A nanobody against a putative acetyltransferase A auxiliary subunit

The starting design is a 120-residue nanobody (VHH) modelled against a largely helical site on the auxiliary subunit of a putative acetyltransferase A from Pentapetalae. The target sequence may be one domain of that protein.

Target: MDEQKETEDVEELTKAIAFKPELQMLHLRAAFYESMSDYDLALRDCEAALCLDPNHKETLELYNRTLKESAEFYT

Starting design: QVQLQESGGGLVQAGGSLRLSCAASGSGVELLEMGWYRQAPGKEREQVAGIVGRDFPTYADSVKGRFTISRDNDTVYLQMNSLKPEDTAVYYCAAIFRDLDPSGRVYRYWGQGTQVTVSS

The predicted pose of the binder on its target:
């Protein structure tokens, strides 16, 4: 496994999001951040995606999972 | 336990068309993104096109207007029109998966590649 490759994927997504934030891109970056245990960054992207579509099932599931993981991490 | 099966490469004259296919399979995973990369001899691998989720396409500037990415279930297609000799490369299917087990791991998985050769 190469941590640098996940970082490269996040960097490309960040450029795309900066140009035009889209639900699908925010969700994908959140999934990468959650996988990397960057829970605060994942939660921020989930919240941004849910602002665009509050009923996006995949993002709601990711958001709730990340909230649980973040709570366990800090306790 | 995931696989990518590529097809559709070959030799074509400049101005011609090819259609690449890539079928993703695997149990216990969620498919988040599929796309195509290419690598010409002596050059770095570069993104050509991607489709995020079910229907959000992205393209490299060098192929916009000539290539079209589409997705049908777990198969992604790249329609390549108006091909140029500079499109000659090995084309790699890539997919981003999320494991459905408690790890929730997200990773990119690469196909074996298929040669596309555009003669002048």
């Amino acid at each position: 496994m190469d941590e640098q490759k996940e970082t490269e994927d996040v960097e490309e997504l960040t450029k795309a999001i900066a140009f035009k934030p889209e639900l699908q891109m925010l969700h994908l970056r959140a999934a990468f951040y959650e996988s990397m245990s960057d829970y605060d960054l994942a939660l921020r992207d989930c919240e941004a995606a849910l602002c665009l579509d509050p009923n996006h099932k995949e993002t709601l599931e990711l958001y709730n999972r990340t909230l649980k993981e973040s709570a366990e991490f800090y306790t | 336990q995931v696989q990518l099966q590529e097809s559709g490469g070959g030799l074509v004259q400049a101005g011609g068309s090819l259609r690449l296919s890539c079928a993703a399979s695997g149990s216990g995973v969620e498919l988040l993104e599929m796309g195509w990369y290419r690598q010409a001899p002596g050059k770095e691998r570069e993104q050509v096109a991607g489709i995020v989720g079910r229907d959000f396409p992205t393209y490299a500037d060098s192929v916009k207007g000539r290539f079209t990415i589409s997705r049908d279930n777990d198969t992604v297609y790249l329609q390549m029109n108006s091909l140029k000799p500079e499109d000659t490369a090995v084309y790699y299917c890539a997919a981003i998966f999320r494991d459905l087990d408690p790890s929730g791991r997200v990773y990119r998985y690469w196909g074996q590649g298929t040669q596309v050769t555009v003669s002048s």

Numbering runs sequentially along each chain, without an antibody scheme. All structures, and all verdicts on whether binding rises, falls or holds, come from computation rather than measurement.

In CDR1, L32 and E33 rest on target L28. In CDR2, V52 covers target Q24, M25 and L28, while F56 lies against E22, Q24 and M25. In CDR3, I96 meets target L28 and F32, and V106 touches A31, F32 and S35, with a backbone hydrogen bond to S35. Binder R108 forms a salt bridge with target D9, and binder R98 sits near the like-charged target R65. Each step makes a substitution in the working design, the best so far, and is compared with it.

Step 1. What does G53F do in CDR2? Result: The variant is far superior by the score and becomes the working design. Glycine makes no steady contact, whereas phenylalanine lies against target Q24, H27, H56 and E58. Its broad ring probably fills unused surface beside the histidines. The pose also shifts, letting binder R98 rest on target R65 and form a salt bridge with E34.

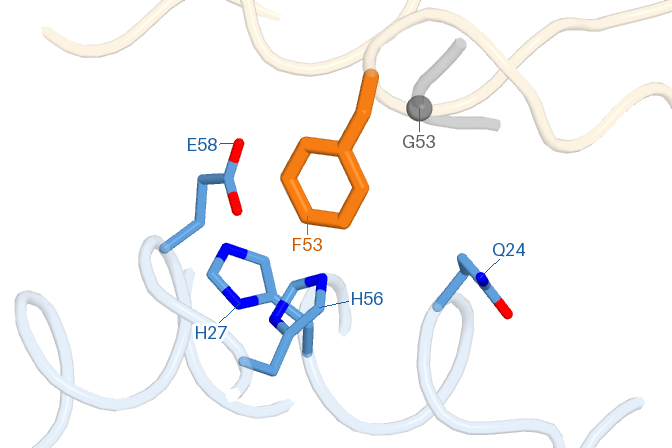
G53F with target Q24, H27, H56 and E58, showing the old side chain in gray, the new one in orange and target residues in blue. Only one of the repeated predictions is pictured each time, with dashes for its possible hydrogen bonds; some don't hold up in repeat predictions, and the text doesn't count them.

Step 2. How does R98K fare in CDR3? Result: By the score it is inferior, and R98 stays. Arginine engages target E34 and R65, but lysine only grazes E47 in a different pose. Positive charge alone seems insufficient to hold the arrangement.

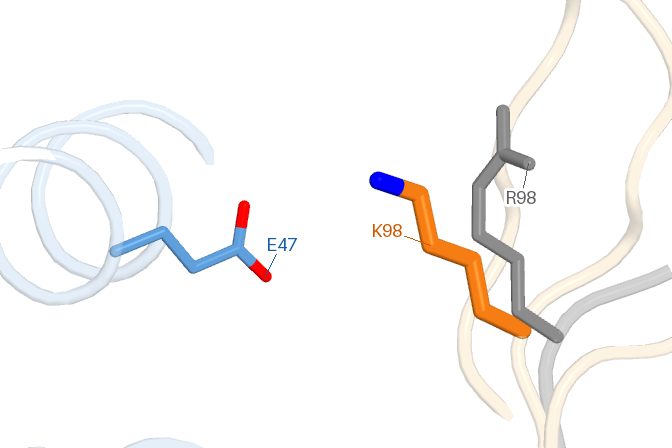
R98K with target E47, the old binder laid onto the new pose.

Step 3. What follows from T58Y in CDR2? Result: The score rates it inferior, so T58 remains. Threonine only brushes target M25, while tyrosine settles against it, and binder Y37 gains a hydrogen bond to target E12. These added contacts do not explain the decline.

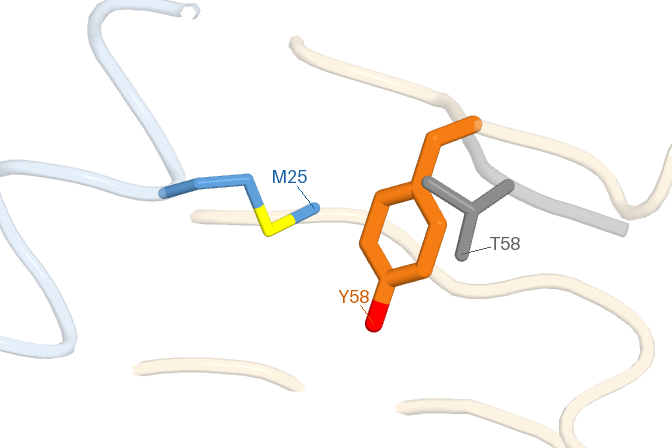
T58Y with target M25.

Step 4. How does F53D compare in CDR2? Result: It is far inferior by the score and is dropped. Aspartate keeps none of the ring's contacts with target Q24, H27, H56 and E58, and the nanobody takes a different pose. A short, negative side chain probably covers too little here and may be repelled by E58.

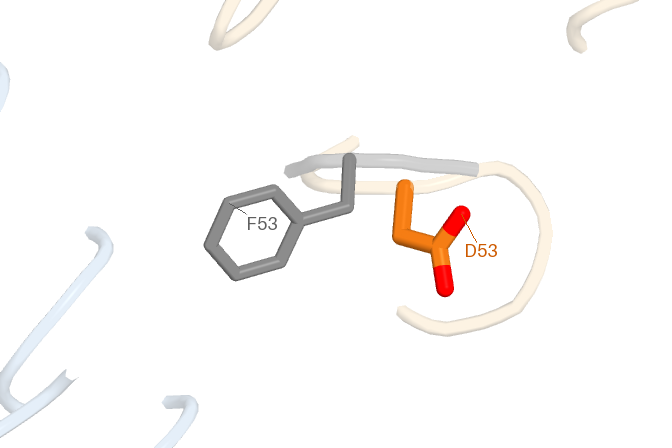
F53D, the old binder laid onto the new pose, with no target residue close enough to draw.

Step 5. What is the effect of Y107R in CDR3? Result: This substitution proves inferior by the score and is not kept. Tyrosine lightly touches target F32, and arginine finds no steady partner. Binder R105 gains a salt bridge with target E6, so the contacts offer little explanation for the setback.

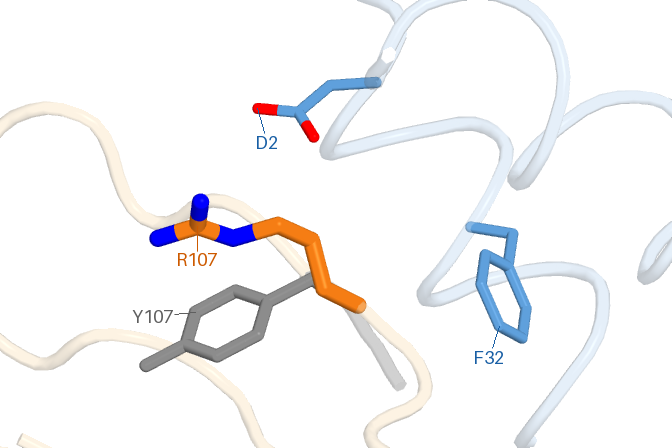
Y107R with target D2 and F32.

Step 6. What happens with R54P in CDR2? Result: The variant scores as far inferior, leaving R54 in place. Neither residue has a steady target contact, but the pose shifts and neighbouring F53 loses target Q24, H27 and H56. Proline's constrained backbone may disturb the loop that presents the ring.

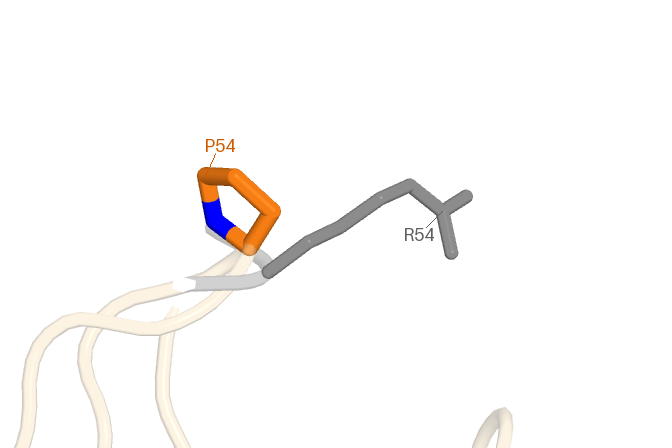
R54P, with no target residue close enough to draw.

Step 7. How does F56G fare in CDR2? Result: It is inferior by the score, and F56 is retained. Phenylalanine covers target E22, Q24 and M25, whereas glycine makes no steady contact and the binder docks differently. The ring probably helps seat CDR2 on this patch.

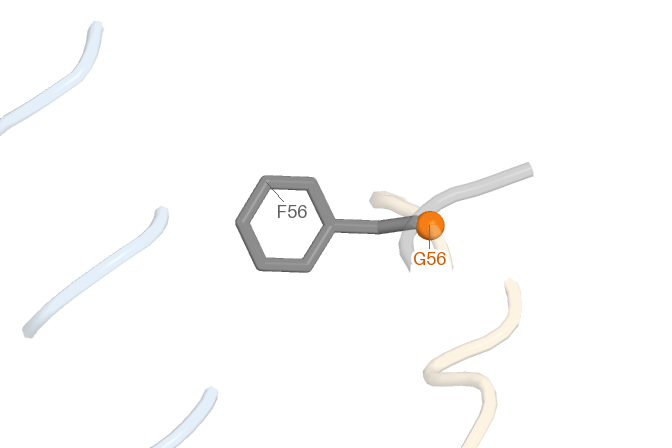
F56G, the old binder laid onto the new pose, with no target residue close enough to draw.

Step 8. What does E33Q do in CDR1? Result: Superior by the score, it joins G53F in the working design. Both side chains rest on target L28, but the surroundings change. Binder Y37 now lies against target E12 and hydrogen-bonds to it, and R108 gains a salt bridge with E12, while R98 loses its bridge to E34. A neutral amide may sit more comfortably beside leucine, and removing a negative charge may ease the approach to the target's acidic residues.

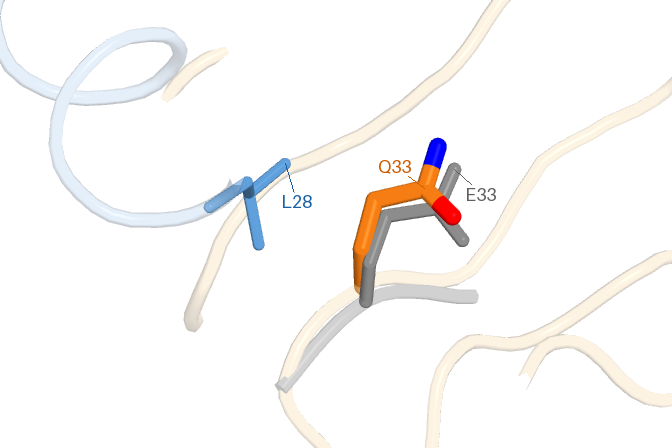
E33Q with target L28.

Step 9. How does R98K in CDR3 compare now that Q33 is present? Result: The score finds it far inferior, so it is discarded. Lysine forms a salt bridge with target E34, but stays near the positive R65 without resting on it as arginine does. Binder Y37, F53 and F56 also lose packing against target E12, Q24 and E22, respectively. The new bridge apparently cannot offset the looser fit.

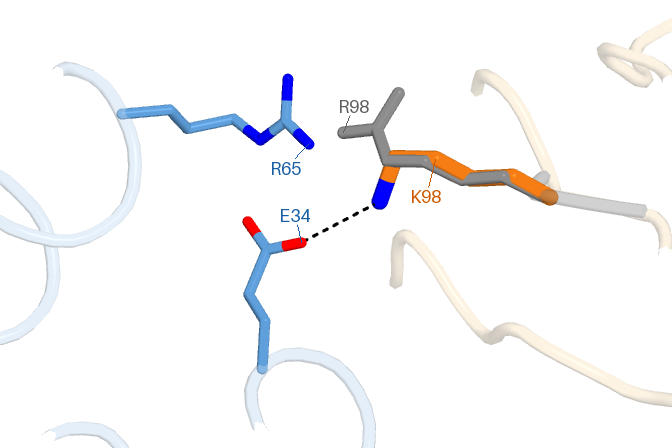
R98K with target E34 and R65.

Step 10. What does Y107R in CDR3 do alongside Q33? Result: It comes out inferior by the score, and Y107 stays. Tyrosine's light touch on target F32 gives way to a glancing arginine contact with A71 in a different pose. Tyrosine may support the loop's shape more than the interface itself.

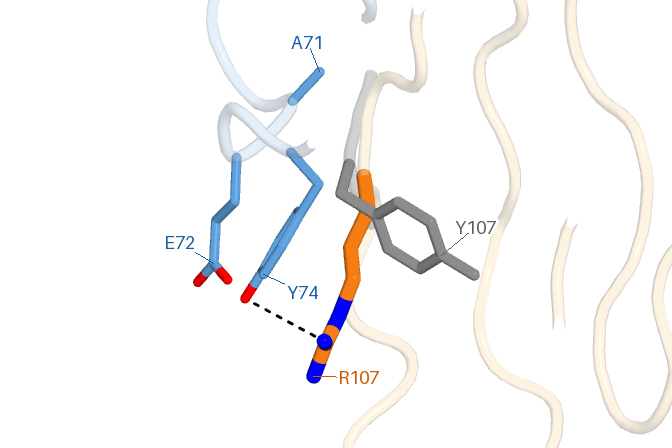
Y107R with target A71, E72 and Y74, the old binder laid onto the new pose.

Step 11. What follows from L32N in CDR1? Result: By the score, the variant is far inferior and is set aside. Leucine sits against target L28, while asparagine hydrogen-bonds to target Y63 in another pose. Losing the hydrophobic pairing of two leucines probably unsettles the original placement.

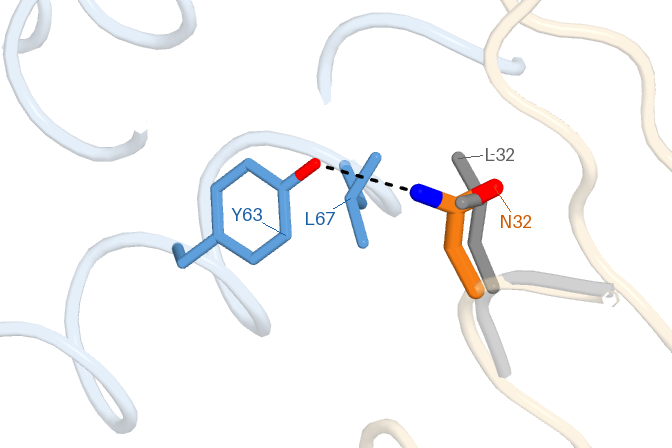
L32N with target Y63 and L67, the old binder laid onto the new pose.

Step 12. How does R54K fare in CDR2? Result: It is far inferior by the score, and arginine is kept. Neither side chain touches the target steadily, yet binder F53 loses target Q24 and F56 loses E22. Since lysine and proline both cost neighbouring contacts, arginine may help organise the loop, though the contacts do not show how.

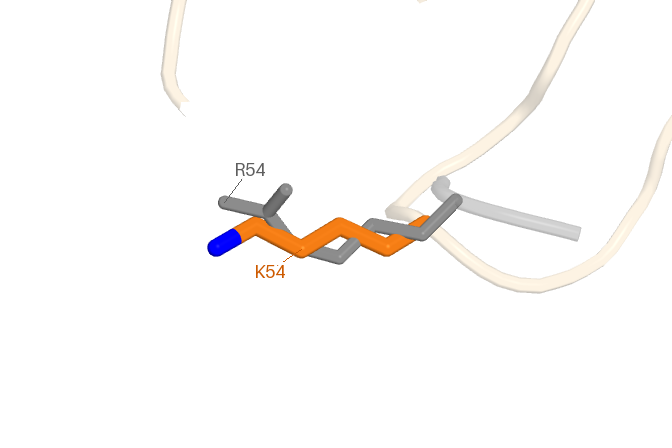
R54K, with no target residue close enough to draw.

Step 13. What is the effect of I96L in CDR3? Result: The score places it as far inferior, so I96 remains. Both isomers meet target L28 and F32, but the pose shifts. Binder Q33 leaves L28, Y37 loses E12, and binder E30 approaches the like-charged target E61, although V52 gains M25. Isoleucine's branching near the backbone may set a spacing that the other contacts need.

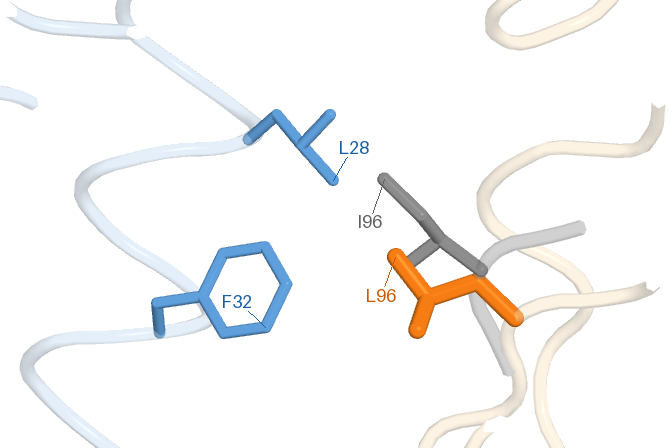
I96L with target L28 and F32.

Step 14. How does R108K compare in CDR3? Result: Far inferior by the score, it is not carried forward. Lysine keeps the contact with target Q4 and the salt bridges to D9 and E12, and adds packing against D9. However, binder Y37 no longer rests on E12, nor W110 on target M1. Arginine's broader tip may hold this region in a better geometry.

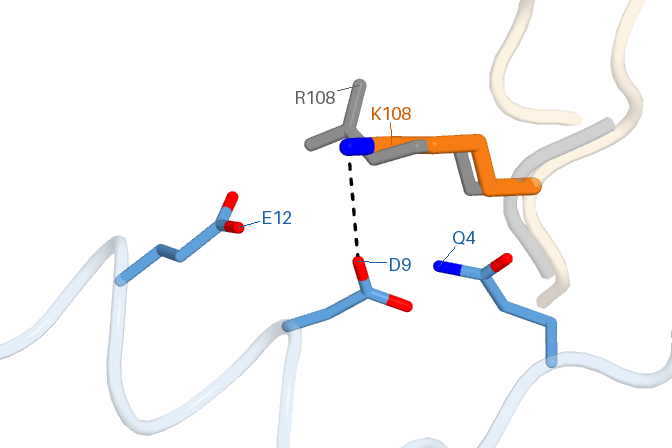
R108K with target Q4, D9 and E12.

Step 15. What happens with R98N in CDR3? Result: The variant is far inferior by the score and is dropped. Arginine lies against target R65 despite their shared charge, while the asparagine variant has no reliable placement. Removing the apparent repulsion brings no benefit, perhaps because the packing goes with it.

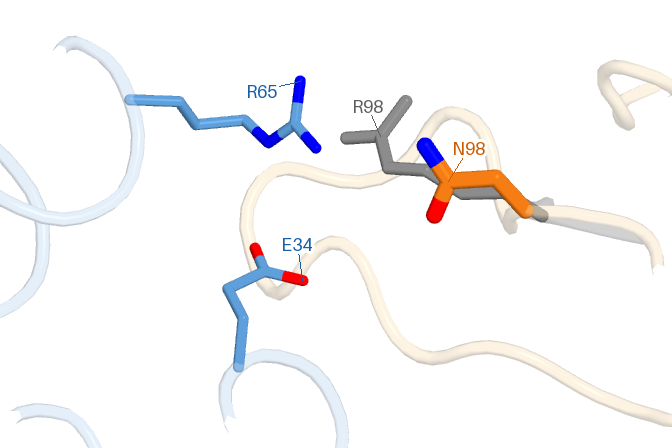
R98N with target E34 and R65, the variant laid onto the earlier design's pose.

Step 16. What does R98Y do in CDR3? Result: It too scores as far inferior, and R98 stays. With tyrosine replacing the arginine that rests on target R65, the binder cannot be positioned with confidence. Neither bulk here nor charge in lysine reproduces arginine, suggesting that its reach and flat, charged tip matter together.

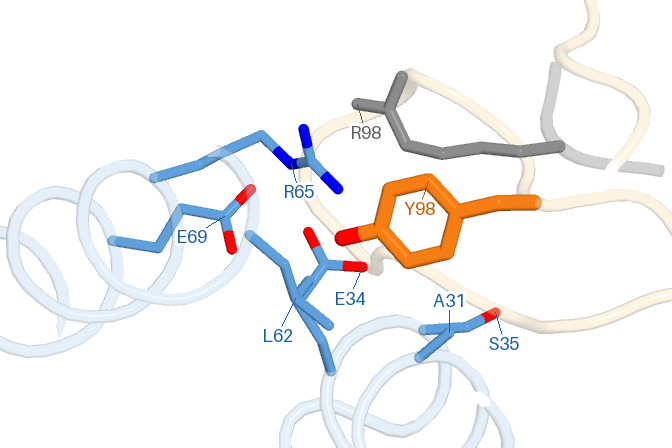
R98Y with target A31, E34, S35, L62, R65 and E69, the variant laid onto the earlier design's pose.

Step 17. How does F53I fare in CDR2? Result: By the score it is far inferior, so F53 is retained. The ring spans target Q24, H27, H56 and E58, whereas isoleucine only skims E58. Binder R54 and R98 gain salt bridges to target E58 and E34, but Y37's packing on E12, R108's bridge to E12 and W110's contact with M1 disappear. Hydrophobicity seems insufficient without the ring's breadth.

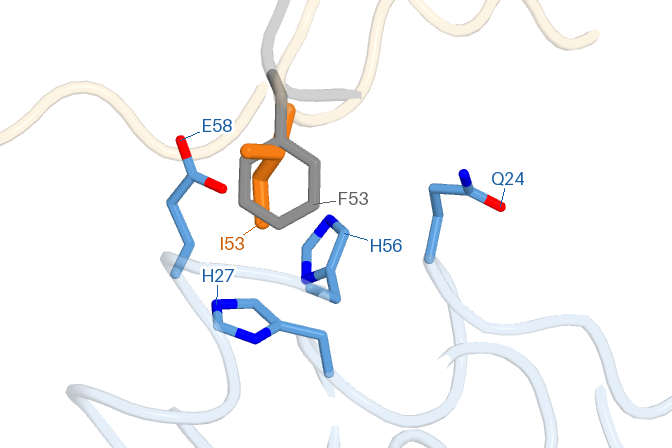
F53I with target Q24, H27, H56 and E58.

Step 18. What follows from V106M in CDR3? Result: The score rates it far inferior, and V106 remains. Valine nestles against target A31, F32 and S35, with a backbone hydrogen bond to S35, while the methionine variant yields no dependable pose. The longer side chain may not fit where the backbone approaches so closely.

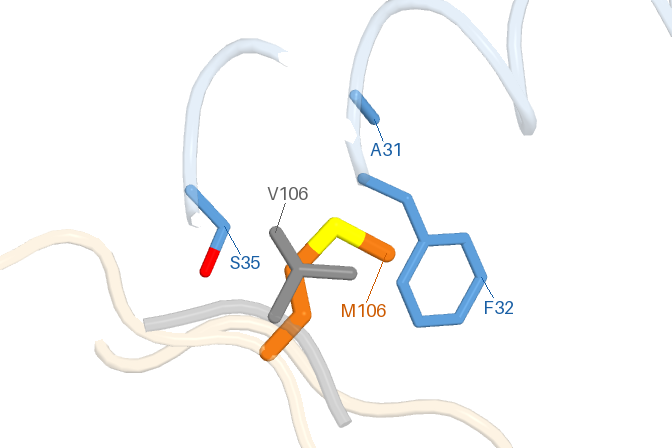
V106M with target A31, F32 and S35.

The best design overall is G53F+E33Q. It is far superior to the start by the score, and its predicted interface is moderately confident.

Final design: QVQLQESGGGLVQAGGSLRLSCAASGSGVELLQMGWYRQAPGKEREQVAGIVFRDFPTYADSVKGRFTISRDNDTVYLQMNSLKPEDTAVYYCAAIFRDLDPSGRVYRYWGQGTQVTVSS

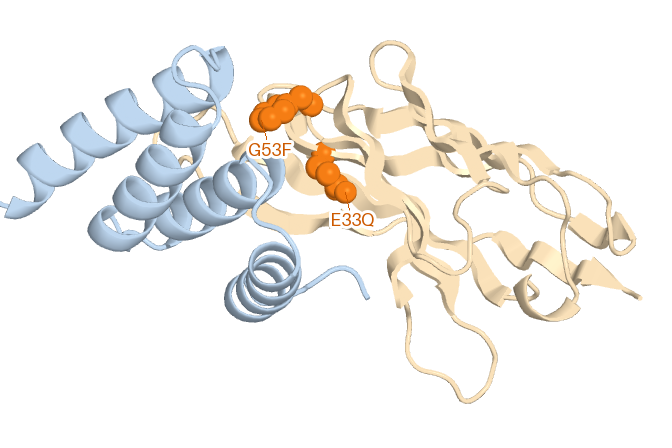
The whole final complex, with the target in pale blue, the binder in pale orange and the side chains that differ from the start as orange spheres.

For this target, the predictions favor a closely fitted hydrophobic centre: binder L32, V52 and I96 around target L28, with neutral Q33 beside them and compact V106 against target A31, F32 and S35. They favor aromatic rings in CDR2, with F53 across target Q24, H27, H56 and E58, and F56 on E22 and Q24. Arginine is preferred at binder 108, facing the acidic D9 and E12, and at 98, against R65. Framework Y37 on target E12 and W110 on M1 and Q4 complete the modelled interface, though neither was varied.

The predictions argue against removing either CDR2 ring, placing asparagine at 32 or glutamate at 33, or enlarging T58 to tyrosine or V106 to methionine. They also favor keeping R54 and Y107, despite their scant direct contact. Even conservative exchanges, such as arginine to lysine or isoleucine to leucine, lower predicted binding here, and a new salt bridge is no assurance of improvement when the surrounding fit loosens.